# Replacements in an antibody Fv against a fungal protein translocase subunit

The starting design is an antibody Fv modelled against a sheet of strands and an adjoining loop in a protein translocase subunit from Fungi incertae sedis. All structures and binding outcomes here are computed, not measured.

Target sequence: MDTFLKECREFIIPEIMDAVLHTDSETLHEWCSEATYNVLTAGFQDQVAQGLVSDCKILELRNLDLVSAKVLENDIPVLIISFNTQEITVFRNRLTREVVYGKEDAIEEVTYACVMTITPENLSNPLTRGVRVMDMAKHNSRAYI

Starting design: VH: QVQLLESGAVLARPGTSVKISCKASGFSFTNPGAHWVKQRPGQGLEWIGGNDPLDPPIMYDPKFQGRVTITADTSTSTVFMELSSLRSEDTAVYYCARLAFSNQQYWGQGTLVTVSS VL: DIQMTQSPSSLSASVGDRVTITCKASQDIGALLSWYQQKPEKAPKSLIYYAKLSLDGVPSRFSGSGSGTDYTLTISSLQPEDFATYYCLQRFSSYLTFGGGTKVEIK

Computed backbone of the complex, before any changes:
Amino acid sequence: MDTFLKECREFIIPEIMDAVLHTDSETLHEWCSEATYNVLTAGFQDQVAQGLVSDCKILELRNLDLVSAKVLENDIPVLIISFNTQEITVFRNRLTREVVYGKEDAIEEVTYACVMTITPENLSNPLTRGVRVMDMAKHNSRAYI
Amino acid sequence: QVQLLESGAVLARPGTSVKISCKASGFSFTNPGAHWVKQRPGQGLEWIGGNDPLDPPIMYDPKFQGRVTITADTSTSTVFMELSSLRSEDTAVYYCARLAFSNQQYWGQGTLVTVSS
Amino acid sequence: DIQMTQSPSSLSASVGDRVTITCKASQDIGALLSWYQQKPEKAPKSLIYYAKLSLDGVPSRFSGSGSGTDYTLTISSLQPEDFATYYCLQRFSSYLTFGGGTKVEIK
């Protein structure tokens, strides 16, 4: 378990968060269930339609912890992970580079919960090694840093 | 925008059956991933049955086993609960709910079922 | 069969008071516990999931804590709109169980 949480902290969560921030649908498709992929990418089409590009940043990832673990009726383990980020949310006009949404100097502390499974069918995937993100949910905590 | 919309109120006689629908918008039911909750007048919440989207077997509280059936029509994103052999103590509001392991926590508006002789 | 004992069953408090509601499970439920608020004639509203994580739009005065068998919902400064009945729900089991509810009345 401690090795898995280290993998989450150092690789899995950063990979997914970076893919969200940079509209990397291919990486999200590799990691996520269809339902989670659809939720995380829901805004990508609207961004393109509005001529926007993401300039969001993750400054820090903290407090990654195992909230709970359970084995489902189908013998698939479910792991629930929580963590905090410090983020800057900025979307720019693709052509003018002007900020359309967000503030370049506003740091928000955000709390996330992430639900992961490990499935036998995905064990041979060299990137994910059986891990699949079944949900990722954002909950904002406001603090000045 | 996620919503769960239940069918309208029902007046029923003892010994008959009722079937309540719950239609999702903003997501689709799979496996079906819904729960049904009973609340008698002035009483607390009581789980009837259901499942999590990640955990396919539908489970029923033993108190309702044999009288309740939960089904789904995925093409219309609708879940149903059928309660048979109605009794006066079945008079209650029935909620459908999406109570996922994640933050997907959605409730229908409730369906009043009144069982009177 | 997991039993949830919620206490108190009712309480009265003044605006600004700190309110604490507890749920005790008959076995370890691994923090798979949610809290709901229900106002009269309304559907329940989800407040807290996984024992301590607030849902979006829930005021910061609501917080959850606990582990194992013992869980707490705290309202740090009670407001008039917090008049409601509160329920916990365990979902460690595939057979879900609600607590009996706590009715909060504001004087």
């Amino acid at each position: 378990m401690d090795t898995f949480l280290k993998e989450c902290r150092e690789f899995i969560i950063p990979e997914i968060m970076d893919a969200v921030l940079h509209t990397d649908s291919e990486t999200l498709h590799e990691w996520c269930s269809e339902a989670t992929y659809n939720v995380l990418t829901a805004g990508f089409q609207d961004q393109v339609a509005q001529g926007l590009v993401s300039d969001c940043k993750i400054l820090e990832l903290r407090n990654l912890d195992l909230v709970s673990a359970k084995v489902l009726e189908n013998d698939i383990p479910v792991l629930i992970i929580s963590f905090n980020t410090q983020e800057i949310t900025v979307f720019r006009n693709r052509l003018t580079r002007e900020v359309v949404y967000g503030k370049e100097d506003a740091i928000e502390e955000v709390t996330y919960a992430c639900v992961m499974t490990i499935t036998p069918e995905n064990l041979s995937n060299p990137l994910t090694r059986g891990v699949r993100v079944m949900d990722m949910a954002k909950h904002n905590s406001r603090a000045y840093i | 925008q996620v919503q769960l919309l239940e069918s309208g109120a029902v007046l029923a006689r003892p010994g008959t059956s009722v079937k309540i629908s719950c239609k999702a918008s903003g997501f689709s039911f799979t496996n079906p991933g819904a729960h049904w909750v009973k609340q008698r007048p002035g009483q607390g919440l009581e789980w009837i049955g259901g499942n999590d989207p990640l955990d396919p077997p539908i489970m029923y509280d033993p108190k309702f086993q044999g009288r309740v059936t939960i089904t789904a029509d995925t093409s219309t994103s609708t879940v149903f609960m059928e309660l048979s052999s109605l009794r006066s103590e079945d008079t209650a509001v029935y909620y459908c709910a999406r109570l996922a392991f994640s933050n997907q926590q959605y409730w229908g508006q409730g369906t009043l079922v009144t069982v009177s002789s | 069969d997991i039993q949830m004992t919620q206490s108190p069953s009712s309480l009265s408090a003044s605006v600004g008071d700190r309110v604490t509601i507890t749920c005790k499970a008959s076995q370890d439920i691994g923090a798979l516990l949610s809290w709901y608020q229900q106002k009269p004639e309304k559907a329940p509203k989800s407040l807290i999931y996984y024992a301590k994580l607030s849902l979006d739009g829930v005021p910061s005065r609501f917080s959850g804590s606990g582990s194992g068998t013992d869980y707490t919902l705290t309202i740090s400064s009670l407001q008039p709109e917090d008049f409601a009945t509160y329920y916990c729900l365990q979902r460690f089991s595939s057979y879900l169980t609600f607590g009996g509810g706590t009715k909060v009345e504001i004087k």

Numbering is sequential along each chain. Binder residues carry VH or VL, and unprefixed residues belong to the target.

CDR-L1 and CDR-L3 follow the strand through Ser68 and Lys70, while CDR-L2 reaches Val67, Ile80 and His139. CDR-H2 meets Leu72, Met134 and the loop at Glu73. In CDR-H3, VH Phe101 rests against Lys70 and Leu72, VH Ser102 hydrogen-bonds to Asp135, and VH Asn103 contacts Ala137.

## 1. VH F101G and VL L32M

In terms of predicted binding, VH F101G with VL L32M is a large step backward from the starting design. The mutant has no reliable placement on the target. Glycine removes the ring that covered Lys70 and Leu72, and methionine substitutes a more flexible chain for the leucine against Ser68 and Lys70. Either could loosen the fit around Lys70.

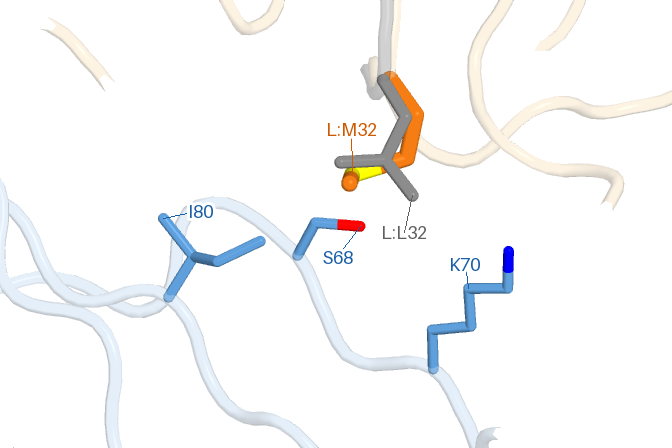
VL L32M laid onto the earlier pose near Ser68, Lys70 and Ile80, with the old side chain gray, the new one orange and target residues blue. These views use one predicted model apiece and draw its polar contacts as dashes; some don't hold up in repeat predictions, and the text doesn't count them.

## 2. VL G30N, A31N and L53F

For VL G30N, A31N and L53F together, the predicted verdict is a gain. VL Asn30 keeps the glycine's backbone hydrogen bond to Ser68 and adds side-chain bonds to Ser68 and the Ala69 backbone. VL Asn31 bonds to the backbone of Val67, which the alanine only grazed. Where leucine just brushed Ala113, VL Phe53 lies against Val67, Ser82, Ala113 and His139.

The amides seem suited to exposed strand backbone, and the ring to a broad patch of sheet, though their contributions cannot be separated. Meanwhile, VH Phe101 shifts from Lys70 toward Val115. This mutant becomes the running best.

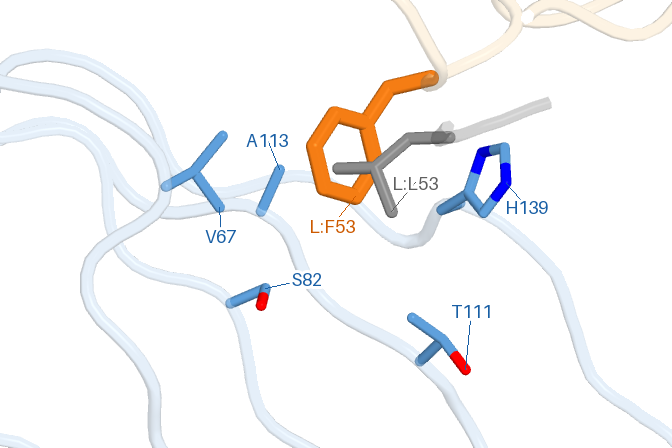
VL L53F with Val67, Ser82, Thr111, Ala113 and His139.

## 3. VH P56I and F101L

The VH P56I and F101L mutant is predicted to lose much of its affinity. VH Pro56 sat against Asn74, which isoleucine scarcely reaches. VH Leu101 gives up the ring's contacts with Val115, Met134 and Asp135 and only skims Lys70. VH Leu54 and VH Asp55 also lose hydrogen bonds to the target loop, suggesting that proline may help shape CDR-H2.

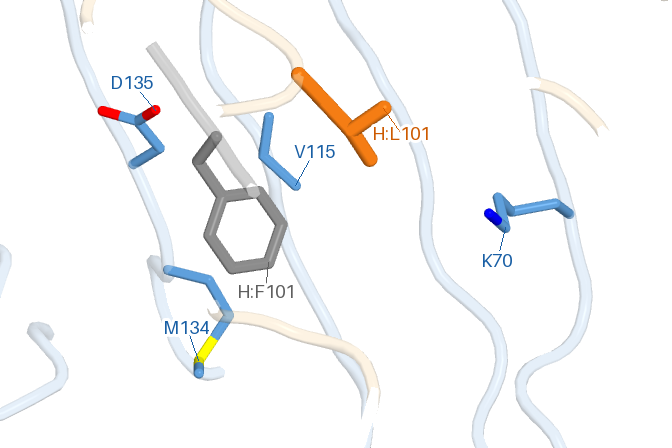
VH F101L with Lys70, Val115, Met134 and Asp135.

## 4. VL Y50F, K52L and S54R

With VL Y50F, K52L and S54R, the complex is expected to form less readily. VL Phe50 still covers Ile80 and Val115, and VL Arg54 retains the backbone bond to His139. VL Leu52 loses the lysine's marginal contact with Val67 and His139. These small local changes do not clearly explain the loss, although VH Phe101 also leaves Val115, Met134 and Asp135 for Lys70.

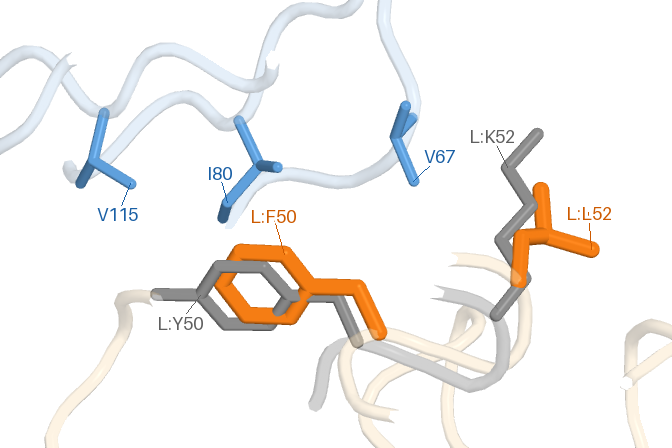
VL Y50F and K52L with Val67, Ile80 and Val115.

## 5. VH S102R and VL F53Y

In modelled binding, VH S102R with VL F53Y is a step backward from the running best. The Fv adopts a different pose. VH Arg102 trades the serine's hydrogen bonds to Asp135 for salt bridges with Glu15 and Asp18, and VL Tyr53 leaves the patch around Val67 for Phe11 and Leu127. The new charge pairs apparently do not compensate for the original interface.

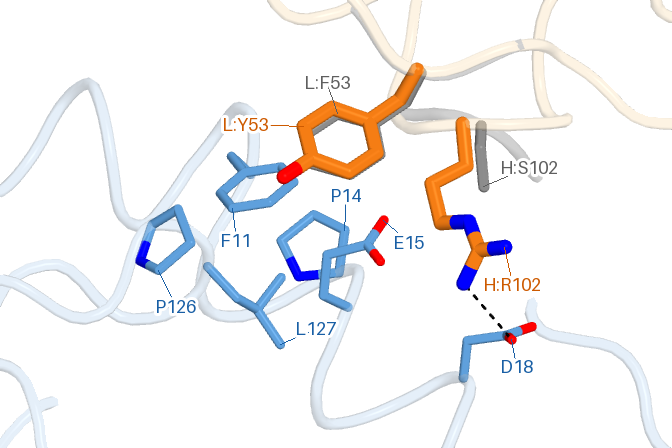
VL F53Y and VH S102R, with the old binder laid onto the new pose, near Phe11, Glu15, Asp18 and Leu127.

## 6. VH S102L and VL N30D

The computed verdict on VH S102L with VL N30D is a large loss. No dependable pose emerges. Leucine lacks the hydroxyl that bonded to Asp135. Aspartate resembles asparagine in shape, but it is charged and its side chain cannot donate hydrogen bonds, which may matter beside Ser68 and the Ala69 backbone.

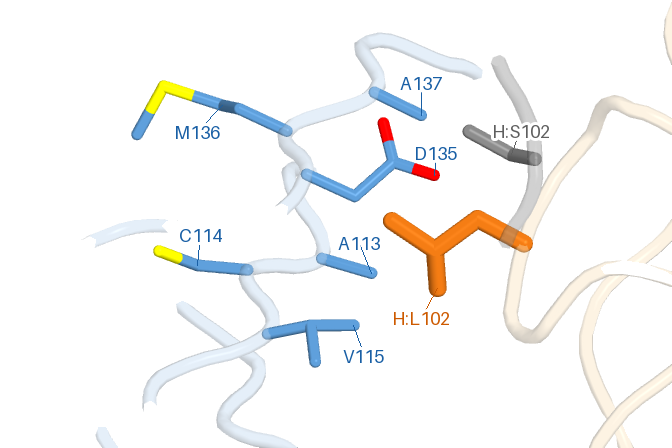
VH S102L with Val115, Asp135, Met136 and Ala137.

## 7. VH F101W, VL N30D and VL S54L

The mutant carrying VH F101W, VL N30D and VL S54L is expected to lose substantial affinity. Its position on the target is uncertain. Tryptophan may crowd the space by Val115 and Met134, and aspartate again removes the amide beside Ser68. VL Ser54 bonded to His139 through its backbone, which leucine could in principle still do.

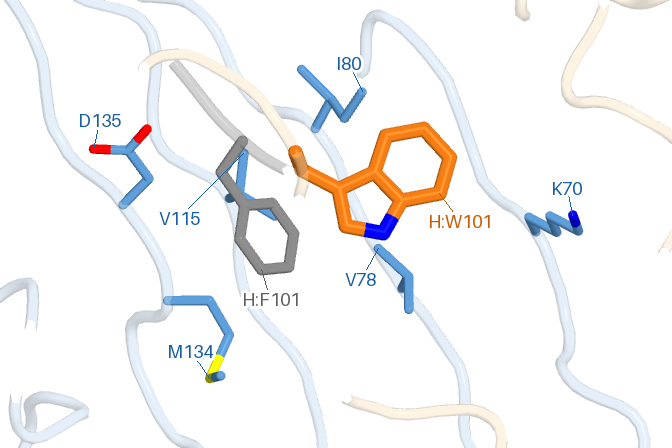
VH F101W with Lys70, Ile80, Val115, Met134 and Asp135.

## 8. VH D52F, VL N30V and VL N31S

If the binder undergoes VH D52F, VL N30V and VL N31S, its complex is predicted to form far less readily. The model finds no convincing arrangement. Valine cannot make the side-chain bonds to Ser68 and Ala69, and serine may be too short to reach the Val67 backbone. VH Asp52 had no persistent target contact, so a ring there might act by disturbing CDR-H2.

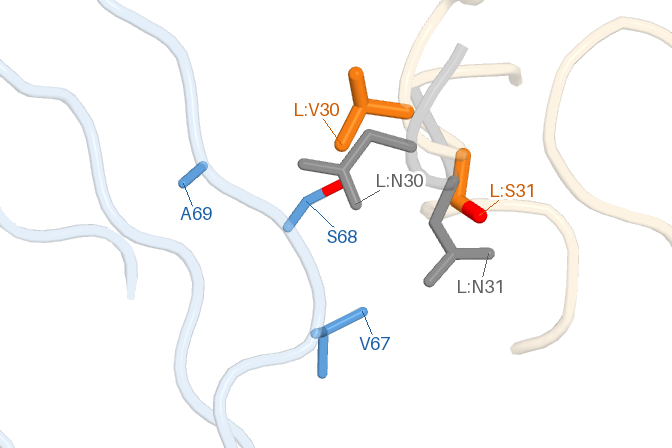
VL N30V and N31S with Val67, Ser68 and Ala69.

## 9. VL Y50R, K52R and F53Y

For predicted binding, the combination of VL Y50R, K52R and F53Y falls far behind the running best. No credible pose remains. VL Arg50 puts a charge where tyrosine covered the nonpolar Ile80 and Val115, a plausible mismatch. VL Tyr53 adds a hydroxyl to the ring that lay by Val67 and Ser82, while VL Arg52 conserves the charge at a peripheral position.

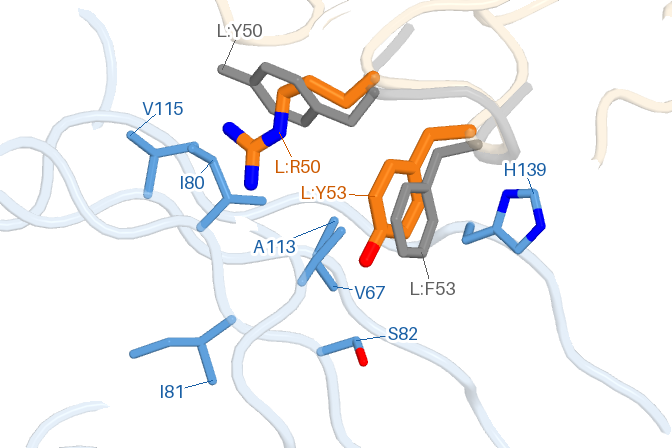
VL F53Y and Y50R laid onto the earlier pose near Val67, Ile80, Ser82, Val115 and His139.

## 10. VH D52E and VL R91Y

For VH D52E with VL R91Y, the computed verdict is a gain. Direct contacts do not explain it: neither acid at VH position 52 steadily touches the target, and VL Tyr91 keeps the arginine's backbone bond to Lys70. Removing a positive charge near that lysine may help, as may adjustments in the neighboring loops.

VH Asp55 gains a bond to the Asn74 backbone, VH Met59 meets Glu73, and VH Phe101 moves from Val115, Met134 and Asp135 to Ile80. Both replacements are carried into the new running best.

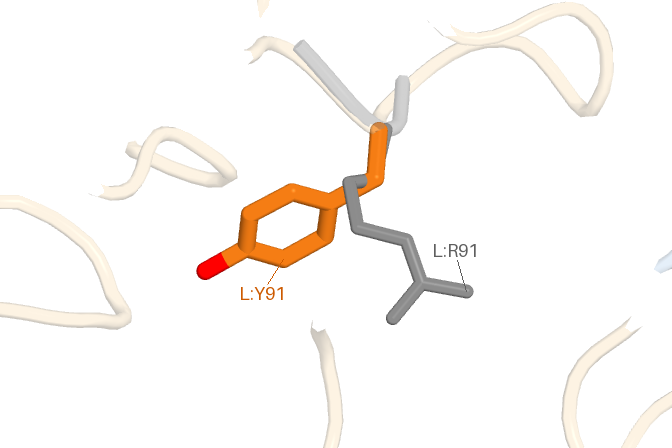
VL R91Y, with no target residue close enough to be drawn.

## 11. VH D55T and N103W

The VH D55T and N103W mutant is predicted to have much lower affinity. It cannot be placed with confidence. VH Asp55 lay against Leu72 and Glu73 and bonded to the backbone of Glu73 and Asn74, an arrangement threonine may not reproduce. Tryptophan also adds considerable bulk where VH Asn103 met Ala137.

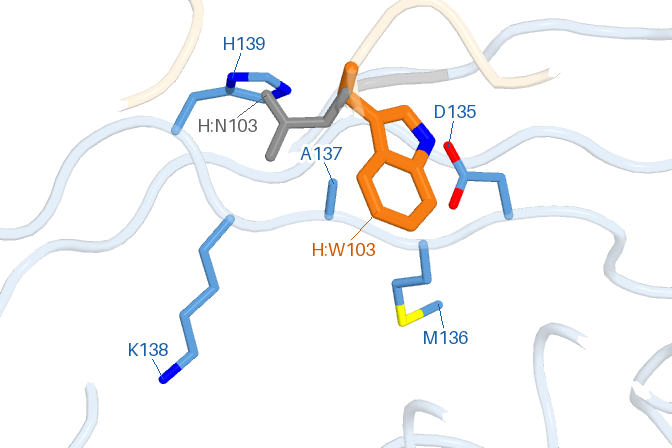
VH N103W laid onto the earlier pose near Asp135, Ala137 and His139.

## 12. VH L54G and VL S54V

With VH L54G and VL S54V, the modelled complex forms far less readily. VH Gly54 makes a backbone bond to Asn74 but abandons the leucine's contacts with Leu72 and Met134, and VH Asp55 loses part of its hold on the target loop. VL Val54 preserves the backbone bond to His139, so the missing nonpolar side chain in CDR-H2 seems the likelier cause.

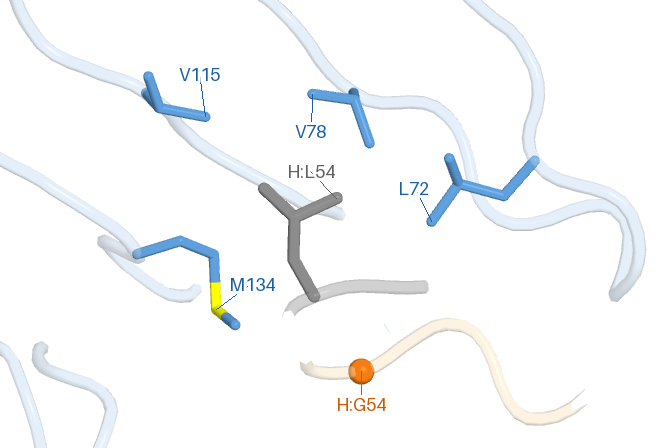
VH L54G with Leu72, Val78, Val115 and Met134.

## 13. VH S102D and VL F53Y

In terms of expected binding, VH S102D with VL F53Y is a large step backward. The pose is unresolved. VH Ser102 only grazes Asp135 in the running best, but an aspartate there could repel it. The added hydroxyl of VL Tyr53 may fit poorly among Val67, Ser82 and His139. As in mutants 5 and 9, its effect is not isolated.

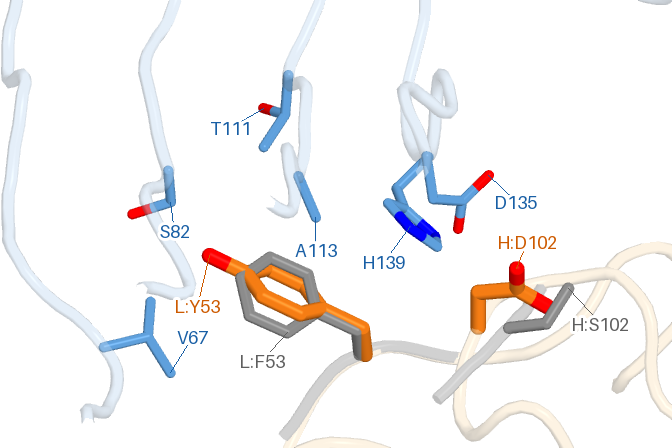
VL F53Y and VH S102D laid onto the earlier pose near Val67, Ser82, Asp135 and His139.

## 14. VL L32G, Y49F and S94T

The predicted verdict on VL L32G, Y49F and S94T is a large loss. No trustworthy placement is found. Glycine removes the side chain against Ser68 and Lys70, and phenylalanine lacks the hydroxyl with which the framework residue VL Tyr49 bonded to His139. Threonine retains a hydroxyl for Glu73, though its extra methyl group could alter the geometry.

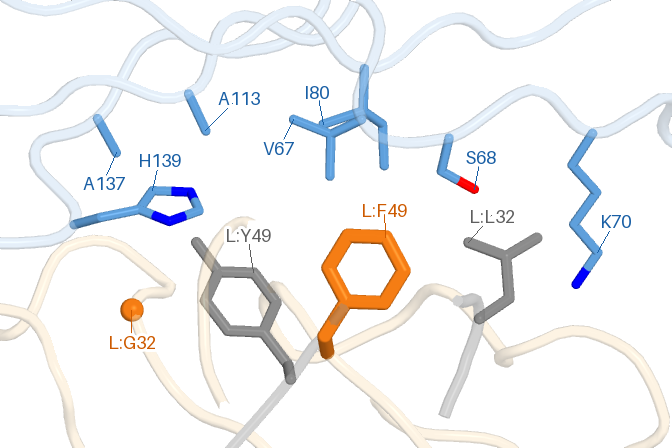
VL Y49F and L32G with Ser68, Lys70, Ala137 and His139.

## 15. VH P57G, VH N103L and VL S93D

The mutant with VH P57G, VH N103L and VL S93D is expected to lose affinity. VH Leu103 extends the asparagine's contact with Ala137 to Ala113, Val115, Asp135 and Met136. However, VH Gly57 loses the proline's contact with Glu73, and VH Asp55 loses its bond to the Asn74 backbone. VL Asp93, like the serine, hardly reaches Lys70. A looser CDR-H2 may outweigh the broader CDR-H3 contact.

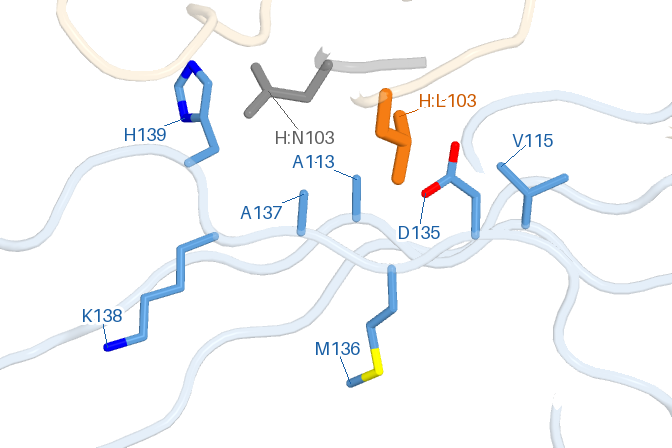
VH N103L with Ala113, Val115, Asp135, Met136 and Ala137.

## What the target wants from a binder

The best design overall is mutant 10, which combines VH D52E with VL G30N, A31N, L53F and R91Y. Its predicted binding is far better than that of the starting design, and its interface is modelled with confidence.

Final design: VH: QVQLLESGAVLARPGTSVKISCKASGFSFTNPGAHWVKQRPGQGLEWIGGNEPLDPPIMYDPKFQGRVTITADTSTSTVFMELSSLRSEDTAVYYCARLAFSNQQYWGQGTLVTVSS VL: DIQMTQSPSSLSASVGDRVTITCKASQDINNLLSWYQQKPEKAPKSLIYYAKFSLDGVPSRFSGSGSGTDYTLTISSLQPEDFATYYCLQYFSSYLTFGGGTKVEIK

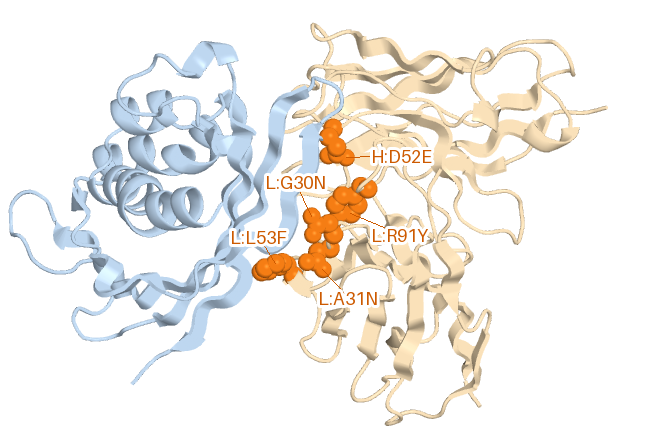
The whole final complex, with the target pale blue, the binder pale orange and side chains that differ from the start as orange spheres.

Because replacements were tested in groups, preferences at single positions are inferences. Along the strand from Val67 to Lys70, the predictions favor amides at VL Asn30 and VL Asn31, nonpolar bulk at VL Leu32, and backbone bonds from VL Tyr91 and VL Phe92. Across the sheet, they favor rings: VL Tyr50 and VH Phe101 by Ile80, and VL Phe53 by Val67, Ser82 and His139. Hydroxyls at VL Tyr49 and VL Ser94 suit His139 and Glu73, respectively.

Around the Glu73–Asn74 loop, the predictions favor VH Leu54 against Leu72 and Met134, VH Asp55 bonding to the target backbone, and the rigid VH Pro56 and VH Pro57. Near Asp135, they favor the small, neutral VH Ser102.

They disfavor combinations that cut contacting side chains down to glycine, resize VH Phe101, remove the CDR-L1 amides, add a hydroxyl to VL Phe53, or place charge at VL position 50 or VH position 102.